# An antibody Fv against a bacterial DUF433 protein

A lone tryptophan marked the binding site on this bacterial DUF433 domain-containing protein, sitting in a loop beside helices that mixed hydrophobic and acidic side chains. All structures and outcomes here came from computational predictions of the interface, not from measurement.

Target: MNMNPIIKHISVNPNVCFGKPCIHGTRIWVSLILDFLANGTTIQEILEEYPQLSMEDIYAVFAYGAEMSRQRYVELPFEVVA

Starting Fv: VH: QVQLVQSGAEVKKPGSSVKVSCKASGGSISYSPVSWVRQAPGQGLEWMGWILSAYDMDNYAQKFQGRVIITADESSNTAYMELNSLKSEDTAVYYCAKAQNLGRNSFSPSINLLYPIWGQGTMVTVSS VL: DIVLTQTPLSLPVSLGDQASISCRSSQSLLRSNGKNYLHWYLQKPGQSPKLLIYKASNRASGVPDRFSGSGSGTDFTLKISRVEAEDLGVYFCSQATRSKTITFGAGTKLELK

Predicted structure:
């Protein structure tokens, strides 16, 4: 099995994101990105407005959505200590 | 049609605090950035901060960091701006402004910090 | 921090004149998507600001076509082809492309001679 990109790009940090899934190293909730896409905002617009994000982060958001839609538990890593 | 209605004028003494409300109708206060912008008499526009409360995001102008608290209450569809330790220089009209993607549903999230929708303004006078 | 410098600060006109207002940014507002993230607002006397032009050249809904915006990078211009009484007020340029902070120019007051 290939490594799951979700683990590389999506994490939780109770002190930053209140335990919600976020793009690793940011305060950007996965749900914000999904809500933008669901309402017709393009990937290009998202990357322009949030330059800390990469295309790989967007792929991880799609993968997360796909796993959640299968009603599967996705264990997210906590952010590592600095 | 989205409208923002702000609370009434206030007269305050130096050292006190003020909390101005901004109630939205016809659109969400929570799913788009709401900025607070002030204008001293005869002066230009000065941005204070914005909140995007549905996603727990905010940003404050450096000048106001530590003195201003911007919040929102989704159940009442109302944003608030509280400015502490008031000085006479804080005498201004305070506006709330709501971002909106032009040509899209007024309840949809906005990615741009474009403000087509402004409240009527709230005069805050700080005098000794 | 991005500084927006507007010129002139006051622009006396007669009705029917062409008017031109400049906004200069201390840093480029051109993004990699080829768009310039510079916006124009009009504040008429006694009113709240209203969005006039967004992303340098796009008119907001209900804005007459006598208003046009142009420019790229650091230099931007708002033009009014034939000034009408309803156009009087203070024009502000604005940006929010870097660090998610919002900056306004000092304003240009369009007023009758």
């Amino acid at each position: 099995m290939n490594m799951n990109p979700i683990i590389k790009h999506i994490s939780v940090n109770p002190n930053v994101c209140f335990g919600k899934p976020c793009i690793h190293g940011t305060r950007i909730w996965v749900s914000l990105i999904l809500d933008f896409l669901a309402n017709g905002t393009t990937i290009q617009e998202i990357l322009e407005e949030y330059p800390q994000l990469s295309m790989e982060d967007i792929y991880a958001v799609f993968a997360y959505g796909a796993e959640m839609s299968r009603q599967r538990y996705v264990e997210l890593p906590f952010e590592v200590v600095a | 049609q989205v409208q923002l209605v702000q609370s009434g004028a206030e007269v305050k003494k130096p050292g006190s605090s003020v909390k101005v409300s901004c109630k939205a109708s016809g659109g969400s206060i929570s799913y788009s950035p709401v900025s607070w912008v002030r204008q001293a008499p005869g002066q230009g526009l000065e941005w204070m901060g914005w909140i995007l409360s549905a996603y727990d995001m905010d940003n404050y102008a450096q000048k106001f960091q530590g003195r201003v608290i911007i919040t929102a209450d989704e159940s009442s569809n109302t944003a608030y701006m509280e400015l502490n330790s008031l000085k006479s220089e804080d005498t201004a009209v305070y506006y709330c402004a709501k971002a909106q993607n032009l040509g899209r549903n007024s309840f949809s999230p906005s990615i741009n910090l474009l403000y087509p929708i402004w409240g009527q303004g709230t005069m805050v006078t700080v005098s000794s | 921090d991005i500084v927006l410098t507007q010129t002139p600060l006051s622009l006396p006109v007669s009705l029917g004149d062409q008017a031109s207002i400049s906004c200069r940014s201390s840093q480029s507002l051109l993004r990699s998507n080829g768009k310039n993230y510079l916006h124009w607002y009009l504040q008429k006397p006694g009113q709240s600001p209203k969005l006039l032009i967004y992303k340098a050249s796009n008119r907001a809904s209900g804005v007459p076509d006598r208003f046009s915006g142009s420019g790229s990078g650091t230099d931007f211009t708002l033009k009014i082809s034939r000034v009408e009484a309803e156009d009087l007020g203070v024009y502000f340029c604005s940006q929010a492309t870097r660090s998610k902070t919002i900056t306004f120019g000092a304003g240009t007051k369009l007023e009758l001679k």

Numbering is sequential along each chain. Binder residues carry VH or VL, and all others belong to the target. Each variant was built on, and compared with, the best design so far, called the incumbent.

## VH tyrosine 31 to phenylalanine, VH tyrosine 55 to glutamate, VL serine 32 to arginine

This variant was expected to be a far weaker binder than the starting Fv. Originally, VH Tyr55 (CDR-H2) lay against Ser31, Leu32 and Asp35, hydrogen-bonding to the last, while VL Ser32 (CDR-L1) bonded to Glu48. VH Tyr31 (CDR-H1) had no lasting contact. The variant could not be placed reliably, perhaps because glutamate repelled Asp35.

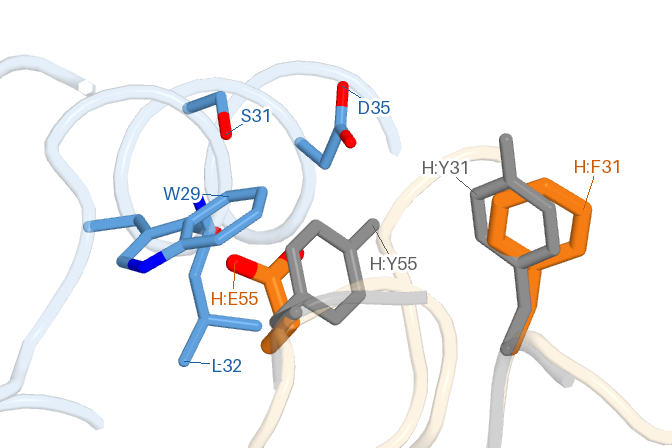
VH tyrosine 55 to glutamate and tyrosine 31 to phenylalanine are overlaid on the earlier pose, with old side chains gray, new ones orange, and target Trp29, Ser31, Leu32 and Asp35 blue. Each close-up shows one of several predicted models, with close polar atoms joined by dashes; the text goes by what most predictions agree on, which may be fewer bonds.

## VH isoleucine 29 to valine, VH tyrosine 115 to phenylalanine, VL tyrosine 37 to histidine

Expected to be a stronger binder, this variant became the incumbent. None of the original residues held the target steadily, and afterward only VL His37 (CDR-L1) grazed Glu49, so the contacts left the gain unexplained.

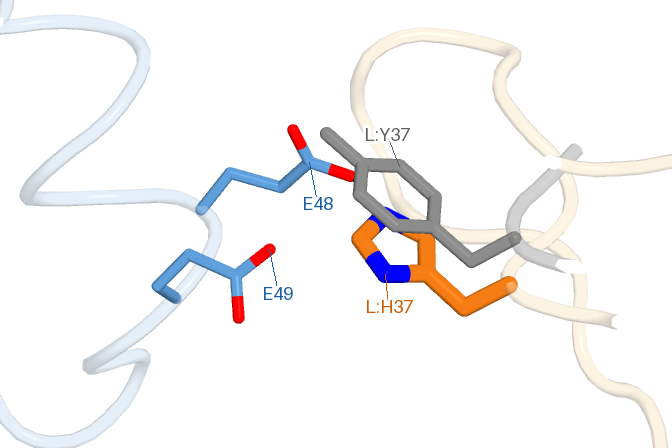
VL tyrosine 37 to histidine appears with target Glu48 and Glu49.

## VH tyrosine 31 to arginine, VH aspartate 56 to glycine, VH phenylalanine 107 to tyrosine

A stronger binder was again expected, and all three mutations were kept. VH Arg31 formed a salt bridge with Asp35, which tyrosine had only brushed. VH Gly56 (CDR-H2) traded packing against Trp29 for a backbone hydrogen bond to Arg27. In CDR-H3, VH Tyr107 made no lasting contact and VH Ser108 lost its bond to Asn39. Better charge matching with the acidic site plausibly helped.

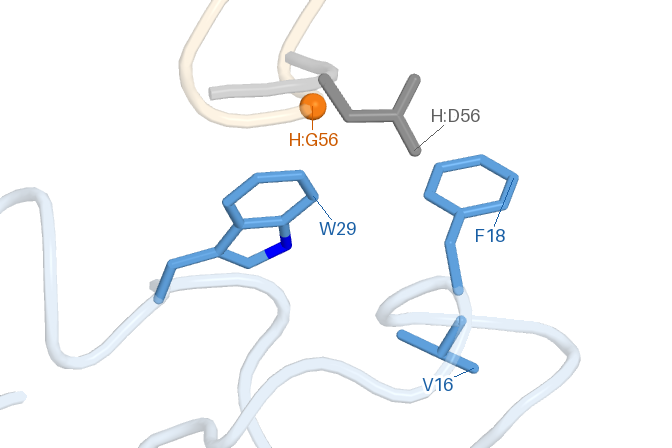
VH aspartate 56 to glycine appears with target Val16, Phe18 and Trp29.

## VH serine 110 to asparagine, VL arginine 98 to lysine

The pair was expected to give a weaker binder and was dropped. VH position 110 (CDR-H3) skimmed Phe36 either way, but the shorter VL Lys98 (CDR-L3) lost arginine's contact with Pro51. Two CDR-H3 contacts also disappeared, possibly adding to the cost: VH Arg104 with Thr41, and VH Ile111 with Glu45.

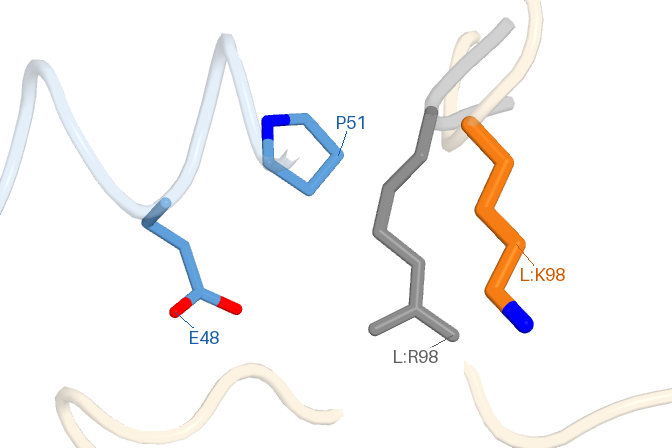
VL arginine 98 to lysine appears with target Glu48 and Pro51.

## VH alanine 54 to glycine, VH asparagine 112 to valine

This variant was expected to be a stronger binder and replaced the incumbent. VH position 54 (CDR-H2) still grazed Trp29, while VH position 112 (CDR-H3) gave up a faint contact with Glu49. The benefit may have been indirect: VH Tyr55 gained packing against Trp29, and VH Arg104 reached Gly40 and the Asn39 backbone, although VL Asn33 (CDR-L1) loosened from Glu48.

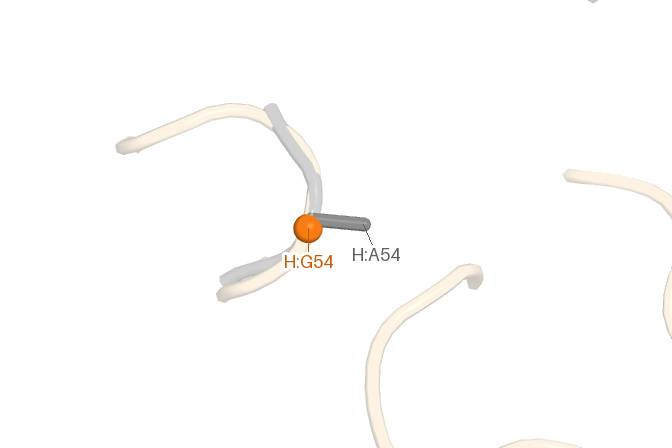
VH alanine 54 to glycine appears with no target residue near enough to draw.

## VH tyrosine 55 to serine, VH proline 109 to arginine, VL serine 32 to methionine

A far weaker binder was expected, and no dependable pose emerged. In the incumbent, VH Pro109 (CDR-H3) rested on Asp35 and Phe36, and VL Ser32 bonded to Gln44 and Glu48. Disturbing either, or removing the VH Tyr55 ring, could have been responsible.

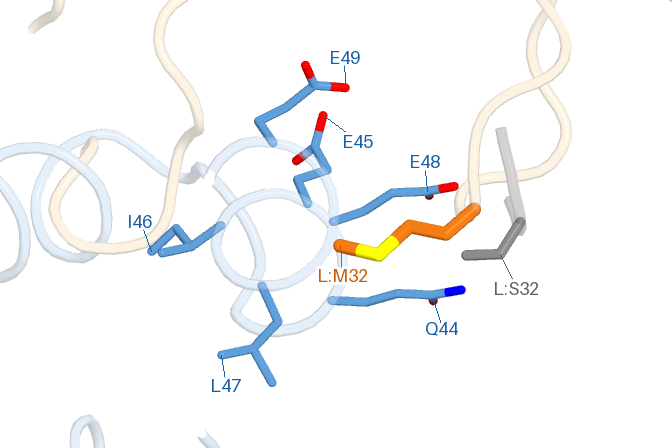
VL serine 32 to methionine is overlaid on the earlier pose near target Gln44, Glu48 and Glu49.

## VH arginine 31 to phenylalanine, VH tyrosine 55 to aspartate, VH serine 110 to aspartate

This combination was also expected to be a far weaker binder. Its placement was uncertain, but it removed two partners of Asp35 and added two carboxylates, probably a poor match for an acidic surface.

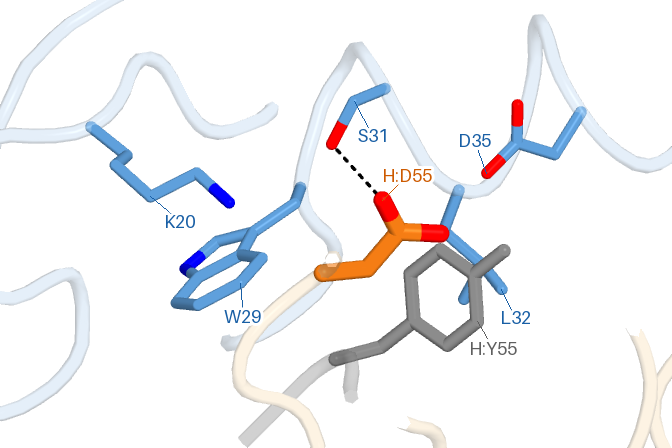
VH tyrosine 55 to aspartate appears with target Trp29, Leu32 and Asp35.

## VH glycine 54 to aspartate, VH methionine 57 to proline, VL asparagine 33 to aspartate

The expectation was a far weaker binder, with no reliable pose. The old contacts were all light, including those of VH Met57 with Leu32 and Tyr50. Proline may have distorted CDR-H2, or VL Asp33 may have repelled Glu45 and Glu48.

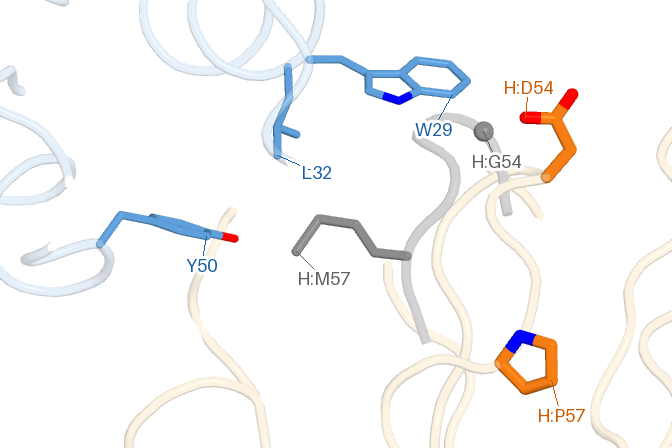
VH methionine 57 to proline and glycine 54 to aspartate are overlaid on the earlier pose near target Trp29, Leu32 and Tyr50.

## VH tyrosine 55 to tryptophan, VH serine 108 to histidine, VL histidine 37 to phenylalanine

The incumbent stayed, as this variant was expected to be a weaker binder. VH Trp55 preserved tyrosine's packing and hydrogen bond, VH His108 added a bond to Asp35, and VL Phe37 still brushed Glu49. However, VH Arg31 lost its salt bridge and VL Lys100 (CDR-L3) its bond to the Glu49 backbone. These losses perhaps outweighed gains such as a bridge from VH Asp58 to Arg27.

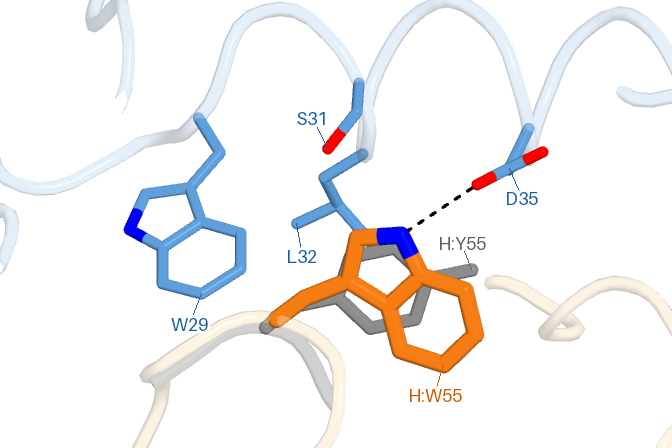
VH tyrosine 55 to tryptophan appears with target Trp29, Leu32 and Asp35.

## VH arginine 31 to isoleucine, VH tyrosine 55 to glutamate, VL arginine 31 to tyrosine

Here a far weaker binder was expected, and the pose was unresolved. VH Arg31 had paired with Asp35, and VL Arg31 (CDR-L1) with Glu49. Removing both while introducing glutamate probably spoiled the charge match.

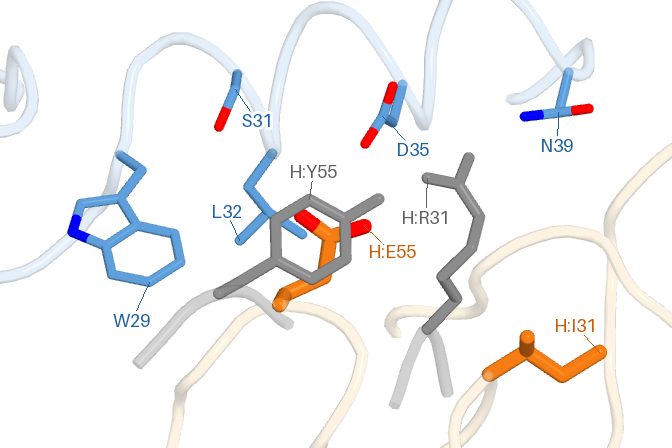
VH tyrosine 55 to glutamate and arginine 31 to isoleucine appear with target Trp29, Asp35 and Asn39.

## VH tyrosine 55 to phenylalanine, VH arginine 104 to glutamine, VL arginine 31 to lysine

These mutations were expected to yield a far weaker binder, without a trustworthy pose. Phenylalanine lacked the hydroxyl that bonded to Asp35, but losing the arginine contacts with Asn39, Gly40, Glu48 and Glu49 could have mattered as much.

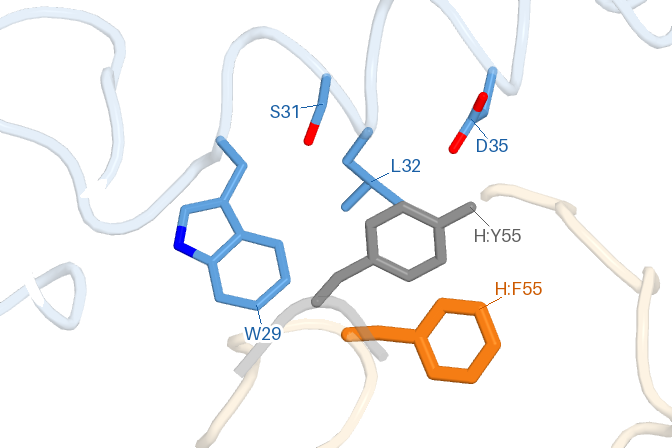
VH tyrosine 55 to phenylalanine appears with target Trp29, Leu32 and Asp35.

## VH arginine 31 to asparagine, VH tyrosine 55 to leucine, VL arginine 31 to histidine

Expected to be a far weaker binder, this variant had no dependable placement. Both salt-bridging arginines were replaced, and leucine could not hydrogen-bond, which presumably left Asp35 and Glu49 short of partners.

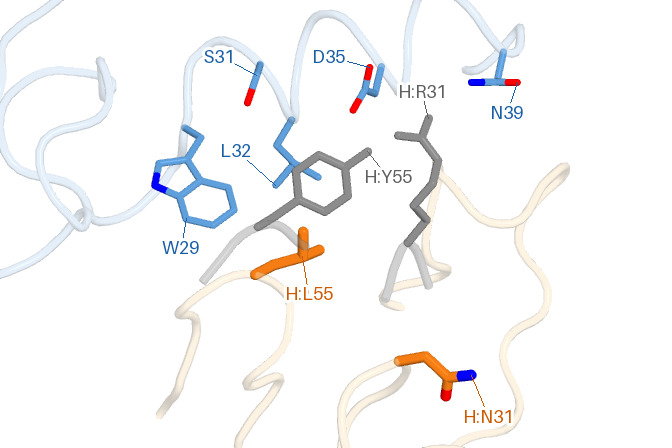
VH tyrosine 55 to leucine and arginine 31 to asparagine appear with target Trp29, Asp35 and Asn39.

## VH glycine 54 to phenylalanine, VH arginine 104 to tyrosine, VH isoleucine 111 to proline

A weaker binder was expected. VH Phe54 still only grazed Trp29, and VH Tyr104 kept the backbone bond to Gly40 but not Asn39. VH Pro111 retained Phe36 and Glu49 but lost Thr41, Ile46 and Tyr50. Thinner packing and loss of the VH Arg31 salt bridge likely outweighed new VL contacts.

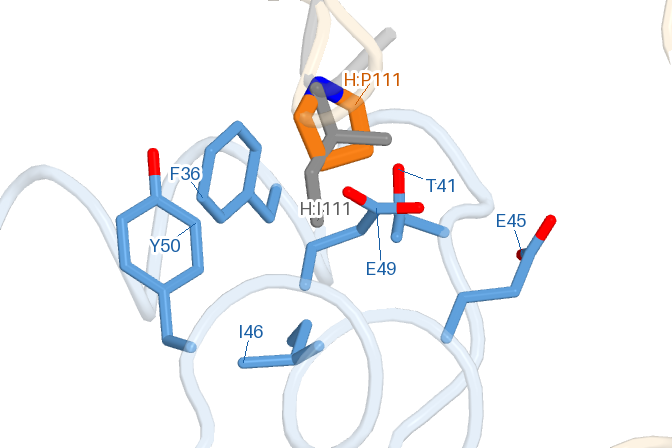
VH isoleucine 111 to proline appears with target Phe36, Ile46 and Tyr50.

## VH tyrosine 55 to asparagine, VH isoleucine 111 to leucine, VL lysine 100 to arginine

This variant was expected to be a far weaker binder and could not be positioned reliably. VL Lys100 had bridged to Glu49 and leaned on Tyr50. Arginine preserved charge and leucine preserved hydrophobicity, so suspicion fell on the missing VH Tyr55 ring, though its effect was not isolated.

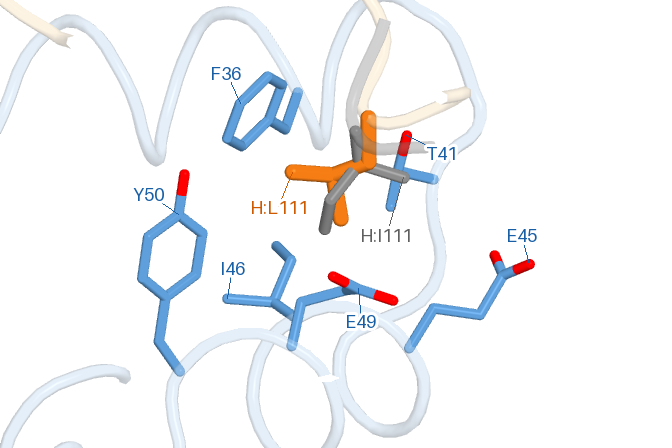
VH isoleucine 111 to leucine appears with target Phe36, Ile46 and Tyr50.

## VH serine 108 to phenylalanine, VH isoleucine 111 to phenylalanine

The two rings were expected to make a weaker binder. VH Phe111 added contact with Glu45, and VH Phe108 spread over Asp35, Ala38 and Asn39 but forfeited serine's hydrogen bond to Asn39. Broader contact apparently did not mean better fit.

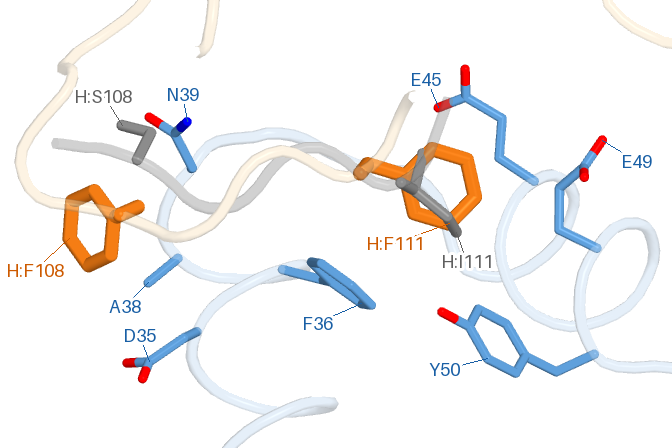
VH serine 108 and isoleucine 111, each changed to phenylalanine, appear with target Phe36, Asn39 and Tyr50.

## VH tyrosine 55 to leucine, VH arginine 104 to tyrosine, VL lysine 100 to tyrosine

The prediction was a far weaker binder of uncertain pose. Leucine could not supply the hydrogen bond to Asp35, nor VL Tyr100 the salt bridge to Glu49, and either loss could have contributed.

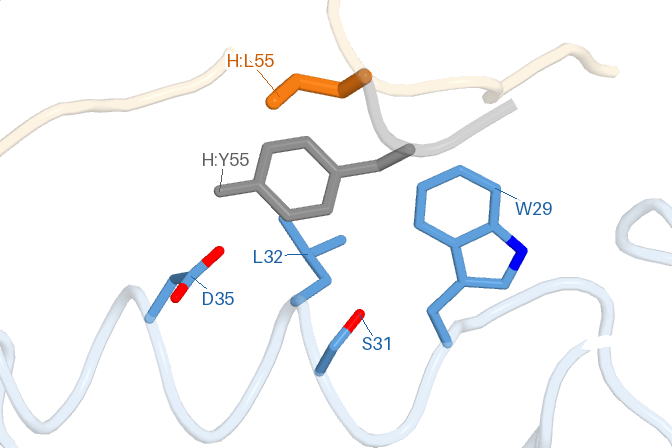
VH tyrosine 55 to leucine appears with target Trp29, Leu32 and Asp35.

## VH tyrosine 55 to lysine, VH serine 108 to arginine, VH isoleucine 111 to leucine

This variant, too, was expected to be a far weaker binder and lacked a credible pose. Extra positive charge apparently could not compensate for altering the ring beside Leu32, the serine at Asn39 and the packing against Phe36.

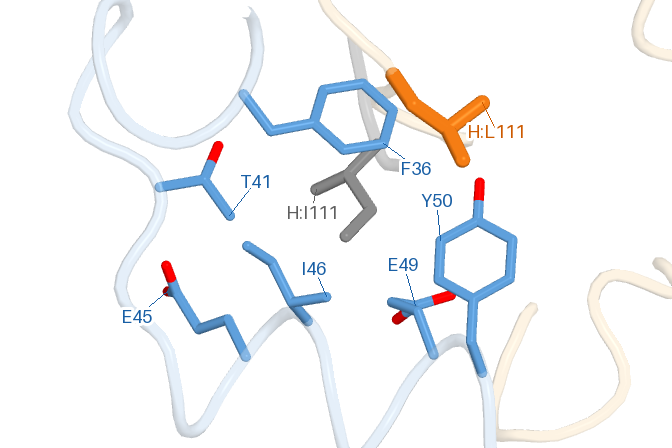
VH isoleucine 111 to leucine appears with target Phe36, Thr41 and Tyr50.

## What the predictions favored

The best design was the incumbent completed by VH Gly54 and VH Val112, and it was expected to be a far stronger binder than the start. It also carried VH Val29, VH Arg31, VH Gly56, VH Tyr107, VH Phe115 and VL His37.

Final Fv: VH: QVQLVQSGAEVKKPGSSVKVSCKASGGSVSRSPVSWVRQAPGQGLEWMGWILSGYGMDNYAQKFQGRVIITADESSNTAYMELNSLKSEDTAVYYCAKAQNLGRNSYSPSIVLLFPIWGQGTMVTVSS VL: DIVLTQTPLSLPVSLGDQASISCRSSQSLLRSNGKNHLHWYLQKPGQSPKLLIYKASNRASGVPDRFSGSGSGTDFTLKISRVEAEDLGVYFCSQATRSKTITFGAGTKLELK

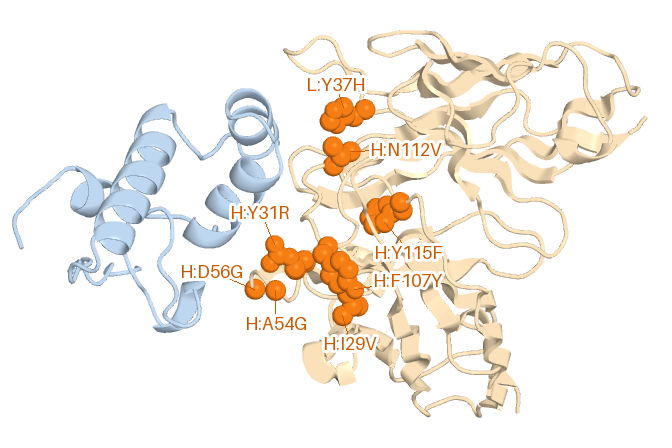
The final complex shows the target in pale blue, the binder in pale orange and the changed side chains as orange spheres.

The predictions favored an aromatic hydrogen-bond donor at VH position 55, covering Trp29, Ser31 and Leu32 while bonding to Asp35. Only tyrosine and tryptophan appeared there in reliable poses, although every replacement came with other mutations. The hydrophobic patch around Phe36 suited VH Pro109 and VH Ile111.

Around this core, the favored side chains were basic or polar: VH Arg31 for Asp35, VL Arg31 and VL Lys100 for Glu49, VL Ser32 for Gln44 and Glu48, and VH Arg104 and VH Ser108 for Asn39. The predictions disfavored combinations that put carboxylates near the acidic helices, removed salt bridges, introduced proline into contact loops or exchanged hydrogen bonds for bulk.